Student: The target is an ESAT-6-like protein from Crossiella: MSGQIHGAVSGIAQTGTAATNIAQSIDGHRQRATAQADALSGAWEGQAKVSFDQAFDNWVTGVQRVVASLTELGENVTFASRTYEQQDQDSASGFAGLTSH

The starting nanobody, numbered sequentially, is: EVQLLESGGGLVQPGGSLRLSCAASGRTSYISSMGWFRQAPGKGREFVATIAILLDSTYYGDSVKGRFTISRDNSKNTAYLQMNSLRAEDTAVYYCAASTIVGNVLTSESDYDYWGQGTQVTVSS

Co-folded model of the target and the binder:
């Protein structure tokens, strides 16, 4: 019984860390795409450039919101797992943090 | 392309207060953080404060904690630095900076893509 609780807490912590790492990776790819799009935008003119810039701006802001949300999720999950692990360590294996409310 | 324009610098006595403003213009939808750095004569550029717009958080350099407050006006793409209890060692050129990086603690110059021209703050009797 206690092994399943420890395994679940460890899995939750790993999920929080993975979310934060994925968010950082996504923002890194977004930064590189932005640099390339800025170079392209400087190399052409006209209505096609305006349309591209607008679509790219929408994409950038959408990605930034995903990165922010994923960062907050990862931090919240990581914080929760540390709090739960500390309370479980304070109590015997019978601590029912998941089932007590 | 983002352009940053600082204002509010000047001469002030020790213990006084000053508020710096930084107005962003151009393609500002990308900006997810704004910050302030300063450079005293003969020294490198030092991180002062940053505000993460999307993550709704602030972070301060140790030398200014408790005395300086960074804030922003959501409707004007403007960041502010309220500087209280000013000291002679706060004398520096203050630079506004902006970043497209989504993060809480952007304390390095390399985290910021856009920079203002700087505004002089002088704290002297």
């Amino acid at each position: 019984m206690s092994g399943q609780i420890h395994g679940a807490v460890s899995g939750i912590a790993q999920t929080g860390t993975a979310a934060t790492n994925i968010a950082q990776s996504i923002d890194g790819h977004r930064q590189r795409a932005t640099a390339q799009a800025d170079a392209l935008s400087g190399a052409w003119e006209g209505q096609a450039k305006v349309s591209f810039d607008q679509a790219f701006d929408n994409w950038v802001t959408g990605v930034q919101r995903v990165v922010a949300s994923l960062t907050e999720l990862g931090e919240n999950v990581t914080f929760a797992s540390r709090t739960y692990e500390q309370q479980d360590q304070d109590s015997a294996s019978g601590f029912a943090g998941l089932t007590s409310h | 392309e983002v352009q940053l324009l600082e204002s509010g610098g000047g001469l002030v006595q020790p213990g006084g207060s000053l508020r710096l403003s930084c107005a962003a213009s151009g393609r500002t939808s990308y900006i997810s953080s704004m910050g302030w750095f300063r450079q005293a004569p003969g020294k490198g550029r030092e991180f002062v404060a940053t505000i993460a717009i999307l993550l709704d958080s602030t972070y301060y350099g140790d030398s200014v904690k408790g005395r300086f407050t960074i804030s922003r006006d959501n409707s004007k793409n403007t960041a502010y630095l309220q500087m209280n209890s000013l000291r002679a060692e706060d004398t520096a050129v203050y630079y506004c900076a902006a970043s497209t990086i989504v993060g809480n603690v952007l304390t390095s110059e390399s985290d910021y893509d856009y920079w203002g021209q700087g505004t002089q703050v002088t704290v002297s009797s």

Tutor: All structures and binding effects here are computed predictions, not experimental observations.

Student: What comes of changing the binder's serine 29 to leucine and leucine 54 to valine?

Tutor: Predicted affinity decreases sharply. In the parent, Ser29 in CDR1 grazes the target's Asp57, Thr61 and Gln64, while Leu54 in CDR2 packs against Gln64. The new design has no reliable pose, and neither replacement can be singled out.

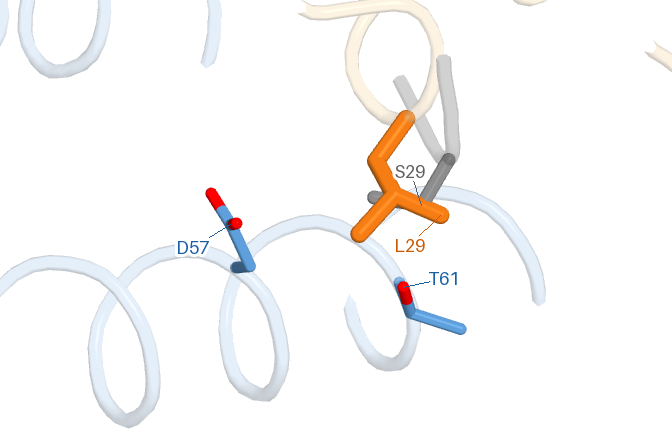
Serine 29 to leucine near target Asp57 and Thr61, with the old side chain gray, the new orange and target residues blue. The close-ups each come from a single predicted structure, whose polar contacts are dashed; the text follows the consensus of the predictions, so the two can differ.

Student: And arginine 27 to lysine, in CDR1?

Tutor: This is predicted to be strongly deleterious. Arg27 packs against target Asp53 and forms a salt bridge with Asp57; with lysine, the complex cannot be placed confidently. The charge is unchanged, so arginine's broad, multiply hydrogen-bonding tip may matter.

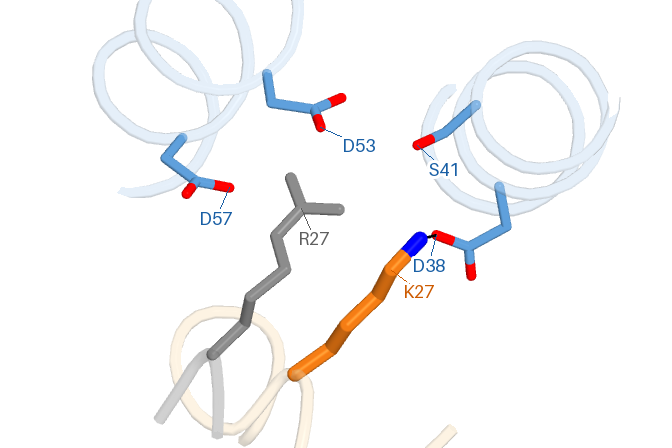
Arginine 27 to lysine, with target Asp38, Asp53 and Asp57.

Student: What about valine 102 to leucine, in CDR3?

Tutor: Again, predicted affinity decreases steeply. Val102 nestles against the target's Asp27, Gln64, Val67 and Ala68, with a backbone hydrogen bond to Asp27. Leucine yields no dependable pose, perhaps because the space is too tight.

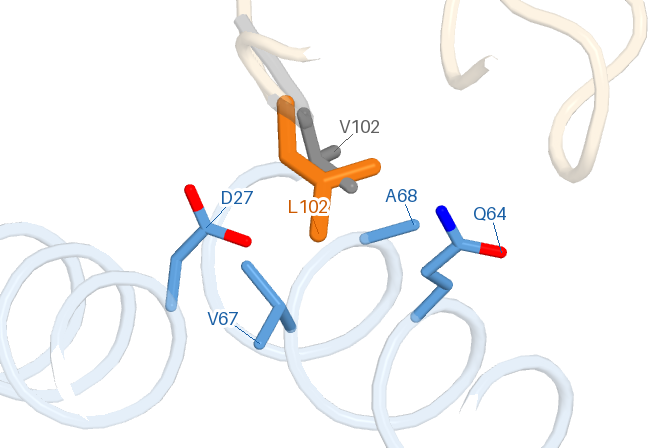
Valine 102 to leucine among target Asp27, Gln64, Val67 and Ala68.

Student: Suppose glycine 103 becomes glutamine and asparagine 104 becomes lysine.

Tutor: The pair is predicted to be beneficial, and this design becomes the parent. Gly103 has no stable contact, whereas glutamine brushes target Gln24. Asn104 hydrogen-bonds to target Glu75; lysine packs against it and forms a salt bridge. Opposite charges suit each other, though this design cannot divide the credit.

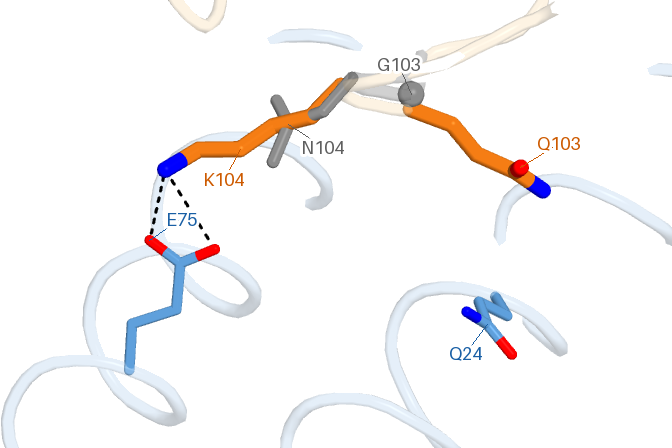
Glycine 103 to glutamine and asparagine 104 to lysine, with target Gln24 and Glu75.

Student: How about leucine 54 to tyrosine with valine 102 to isoleucine?

Tutor: Predicted affinity decreases. Tyr54 adds a hydrogen bond to target Gln64 and packing against Arg65, but Ile102 loses valine's backbone bond to Asp27 and its contact with Ala68. Elsewhere, binder Arg27 gains salt bridges while Tyr30 and Thr100 lose contacts. Either replacement could be responsible.

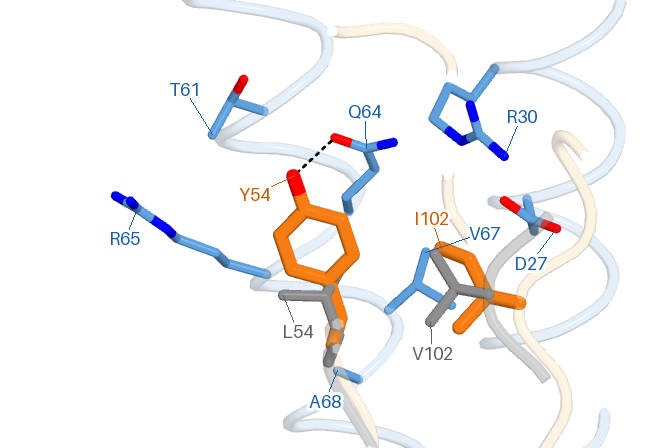
Leucine 54 to tyrosine and valine 102 to isoleucine, with target Asp27, Gln64, Arg65 and Ala68.

Student: And threonine 100 to alanine, in CDR3?

Tutor: That is predicted to be neutral, so the parent stays. Alanine gives up threonine's side-chain hydrogen bond to target Arg30 but retains the backbone bonds to Arg30 and Gln64. The hydroxyl appears dispensable.

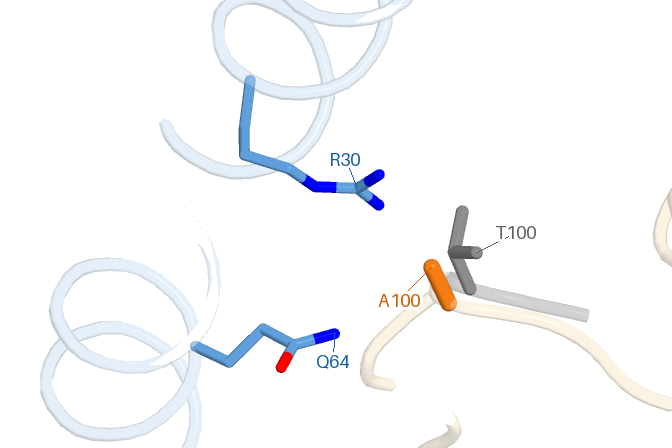
Threonine 100 to alanine beside target Arg30 and Gln64.

Student: What does lysine 104 to valine do?

Tutor: It is predicted to be deleterious. The packing and salt bridge with target Glu75 give way to glancing contact with Thr71 and Glu75. Valine is probably too short to engage this patch.

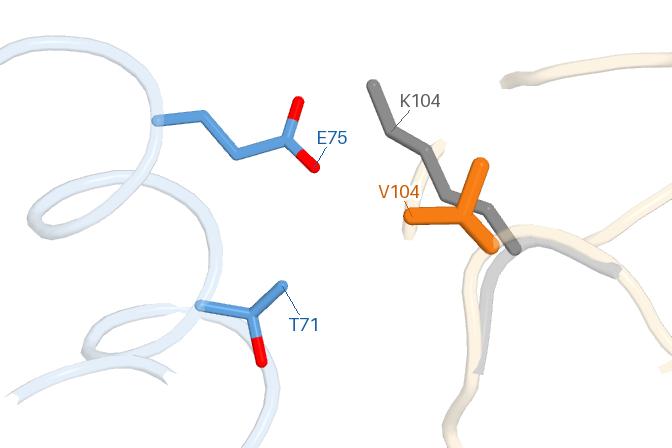
Lysine 104 to valine near target Thr71 and Glu75.

Student: Take leucine 55 to tyrosine, in CDR2, with isoleucine 101 to histidine, in CDR3.

Tutor: Together they decrease predicted affinity. Tyr55 keeps leucine's packing against target Ala68, Thr71 and Glu72 and adds a hydrogen bond to Thr71. His101 likewise keeps the packing against target Gln31 and adds a hydrogen bond there. Binder Tyr30 loses its packing against Asp57, but with further gains elsewhere, the contacts do not explain the decline.

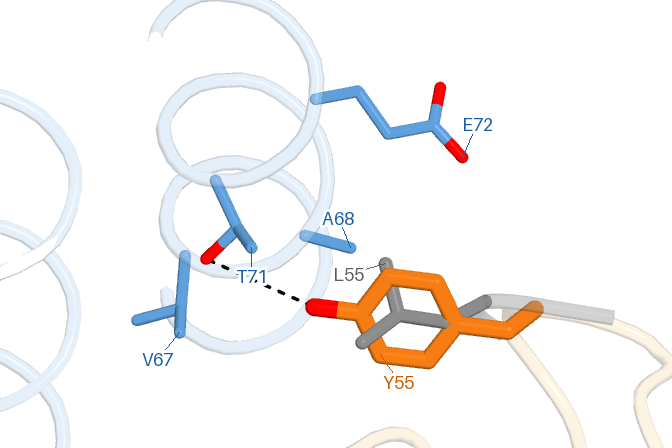
Leucine 55 to tyrosine beside target Ala68, Thr71 and Glu72.

Student: And arginine 27 to tyrosine with tyrosine 30 to methionine, both in CDR1?

Tutor: The combination is predicted to be deleterious. Tyr27 packs against target Asp57 but cannot form arginine's salt bridge. Met30 keeps the backbone bond to Gln64 while losing tyrosine's packing against Asp57 and Val60. Either loss could contribute.

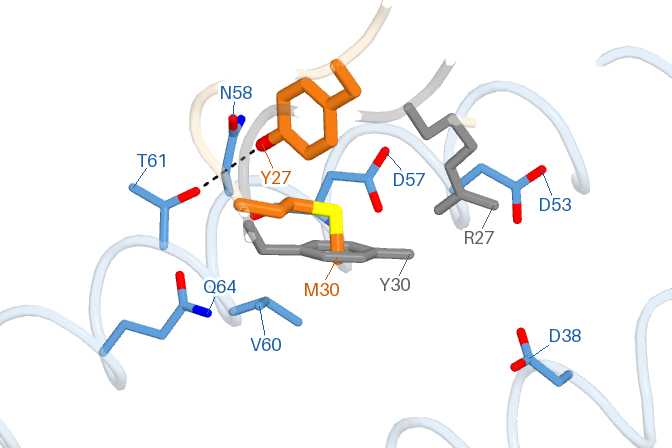
Arginine 27 to tyrosine and tyrosine 30 to methionine, with target Asp53, Asp57, Val60 and Gln64.

Student: What follows from threonine 100 to tyrosine plus valine 102 to asparagine?

Tutor: A large decrease in predicted affinity, with no trustworthy pose. The parent's residues make backbone bonds to target Asp27, Arg30 and Gln64, so they lie close to the surface. A bulky ring at 100 or a polar group at 102 might disturb that fit.

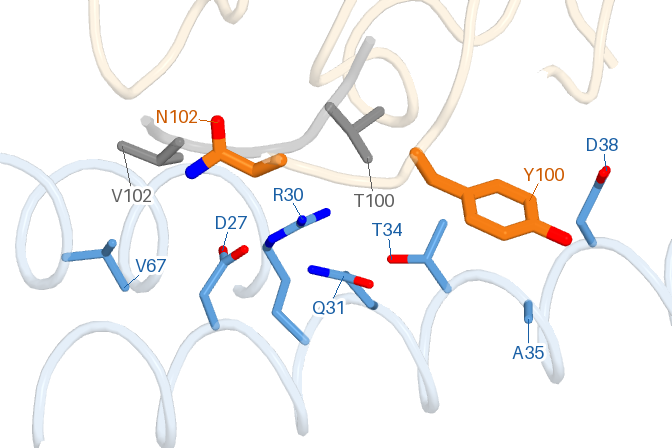
Threonine 100 to tyrosine and valine 102 to asparagine, with target Asp27, Arg30 and Val67.

Student: How does lysine 104 to tyrosine fare?

Tutor: Predicted affinity is essentially unchanged, and lysine stays. The salt bridge disappears, but tyrosine packs against both Thr71 and Glu75 of the target. Given valine's result, reach may matter more here than charge.

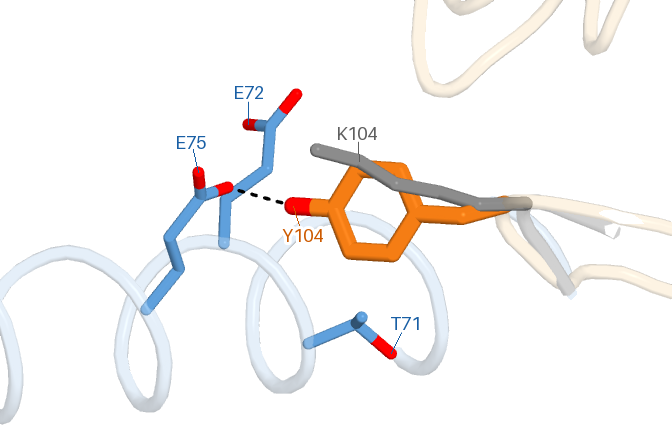
Lysine 104 to tyrosine beside target Thr71 and Glu75.

Student: What about leucine 54 to tyrosine alone?

Tutor: It is predicted to be neutral and is not kept. Tyrosine again adds a hydrogen bond to target Gln64 and packing against Arg65, while binder Arg27 and Ser29 gain contacts and Tyr30 and Thr100 lose some. This suggests that Ile102 drove the earlier pair's decline, alone or in combination.

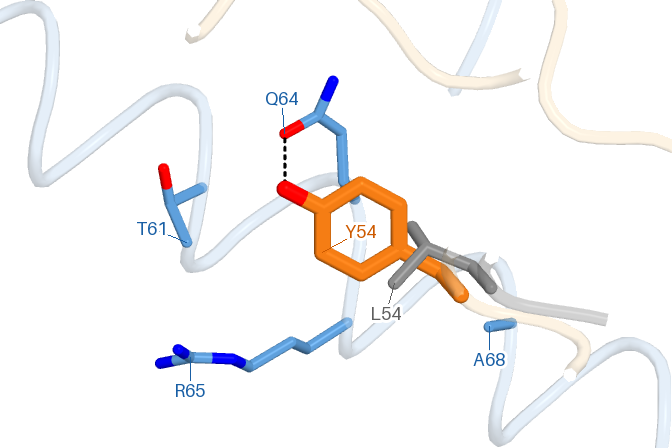
Leucine 54 to tyrosine beside target Gln64 and Arg65.

Student: And tyrosine 30 to arginine?

Tutor: Predicted affinity increases, making this the new parent. Binder Arg30 trades tyrosine's packing against target Asp57 and Val60 for salt bridges with Asp38 and Asp57, keeping the backbone bond to Gln64. Binder Arg27 also gains bridges to Asp38 and Asp53. A second positive side chain seems to suit this cluster of aspartates.

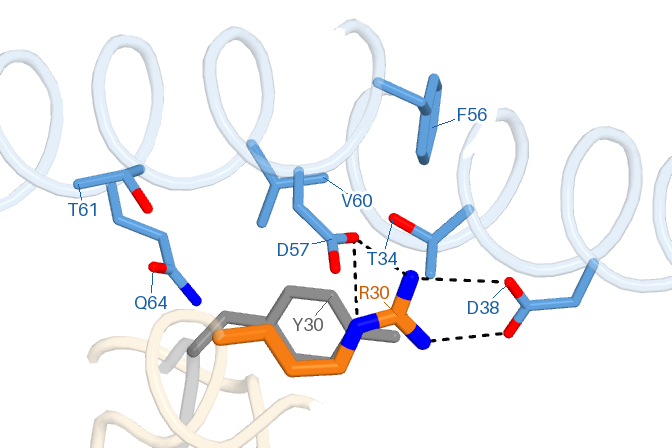
Tyrosine 30 to arginine, with target Asp38, Asp57, Val60 and Gln64.

Student: What if glutamine 103 goes back to glycine?

Tutor: The reversal is predicted to be deleterious. In this parent, Gln103 packs against and hydrogen-bonds to target Gln24; glycine offers only a backbone bond. Binder Val102 also loses its packing against Asp27, and Lys104 its salt bridge with Glu75. Glycine's flexibility may loosen the loop.

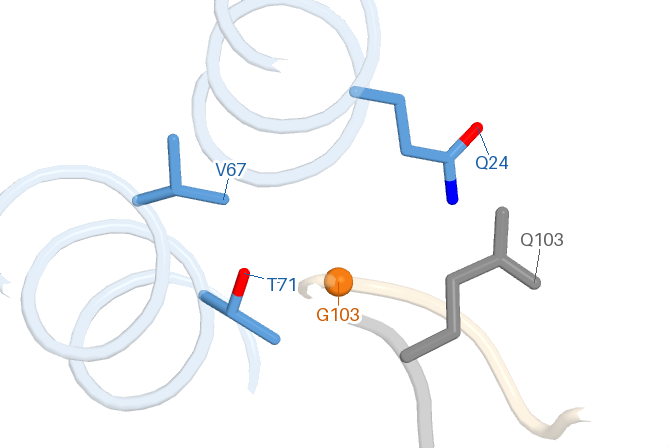
Glutamine 103 to glycine near target Gln24.

Student: And glutamine 103 to serine?

Tutor: Predicted affinity holds about level, and glutamine stays. Serine makes no lasting target contact, so the interaction with Gln24 looks optional. That fits the idea that glycine's drawback is a floppier backbone.

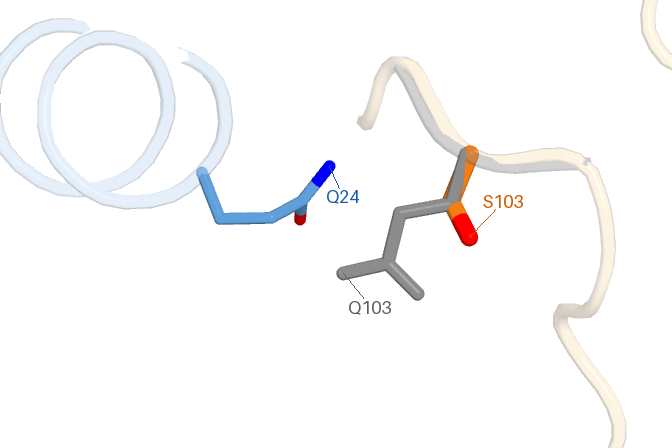
Glutamine 103 to serine near target Gln24.

Student: How about arginine 27 to tryptophan with valine 102 to isoleucine?

Tutor: These are predicted to be severely deleterious, leaving no credible pose. Tryptophan cannot make arginine's salt bridges to target Asp38, Asp53 and Asp57, and isoleucine may crowd valine's site beside Val67 and Ala68. Their effects cannot be separated.

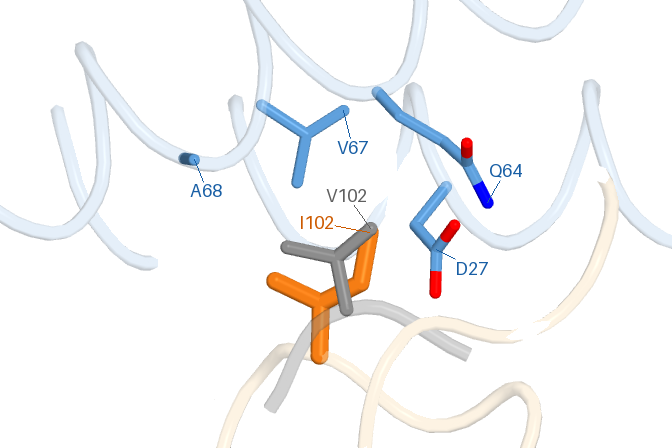
Valine 102 to isoleucine among target Asp27, Gln64, Val67 and Ala68.

Student: What does arginine 27 to lysine do in this parent?

Tutor: Predicted affinity decreases, though less drastically than before. Lysine only skims target Asp53 and forms none of arginine's salt bridges, while binder Ser29 picks up a hydrogen bond to Asp57. Positive charge alone again appears insufficient.

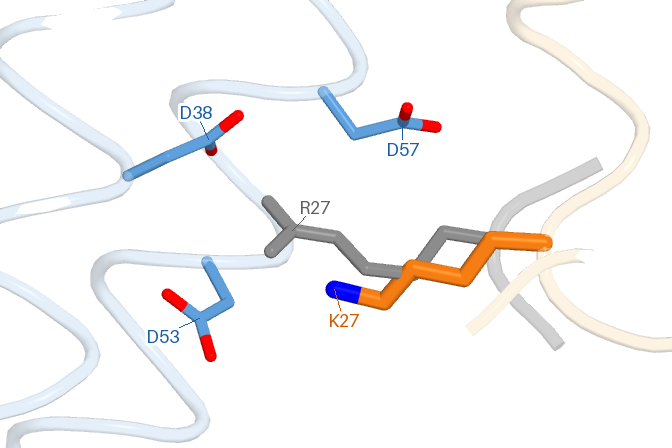
Arginine 27 to lysine, with target Asp38, Asp53 and Asp57.

Student: Which design is best overall?

Tutor: The one combining tyrosine 30 to arginine, glycine 103 to glutamine and asparagine 104 to lysine. Its interface is confidently modelled, and its predicted affinity is far above that of the start: EVQLLESGGGLVQPGGSLRLSCAASGRTSRISSMGWFRQAPGKGREFVATIAILLDSTYYGDSVKGRFTISRDNSKNTAYLQMNSLRAEDTAVYYCAASTIVQKVLTSESDYDYWGQGTQVTVSS

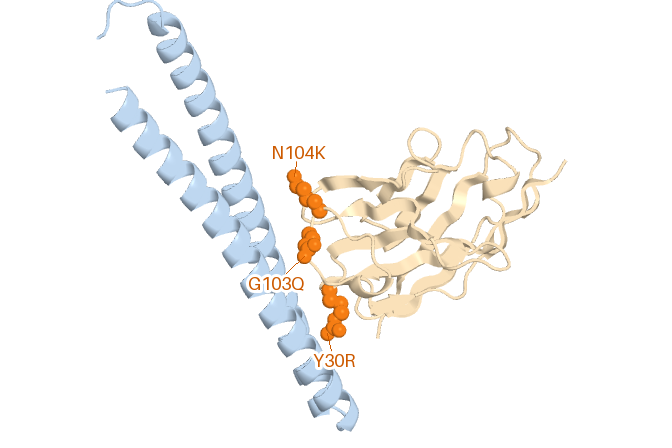
The final complex, with the target pale blue, the binder pale orange and side chains that differ from the start as orange spheres.

Student: So what does this target want from a binder?

Tutor: The predictions favor arginines at binder positions 27 and 30, facing the target's Asp38, Asp53 and Asp57. In CDR3, they favor a small residue at 100, whose backbone bonds to target Arg30 and Gln64, and valine at 102, against Asp27, Gln64, Val67 and Ala68. Glutamine or serine serves at 103, and a long side chain, lysine or tyrosine, at 104 beside Glu75. Leu54, Leu55 and Ile101 supply packing, and adding hydrogen bonds there brings no predicted gain in these designs.

The predictions argue against lysine at 27, glycine at 103 and valine at 104. Every design that gives up Arg27 or Val102 fares worse, even when the substitute looks conservative.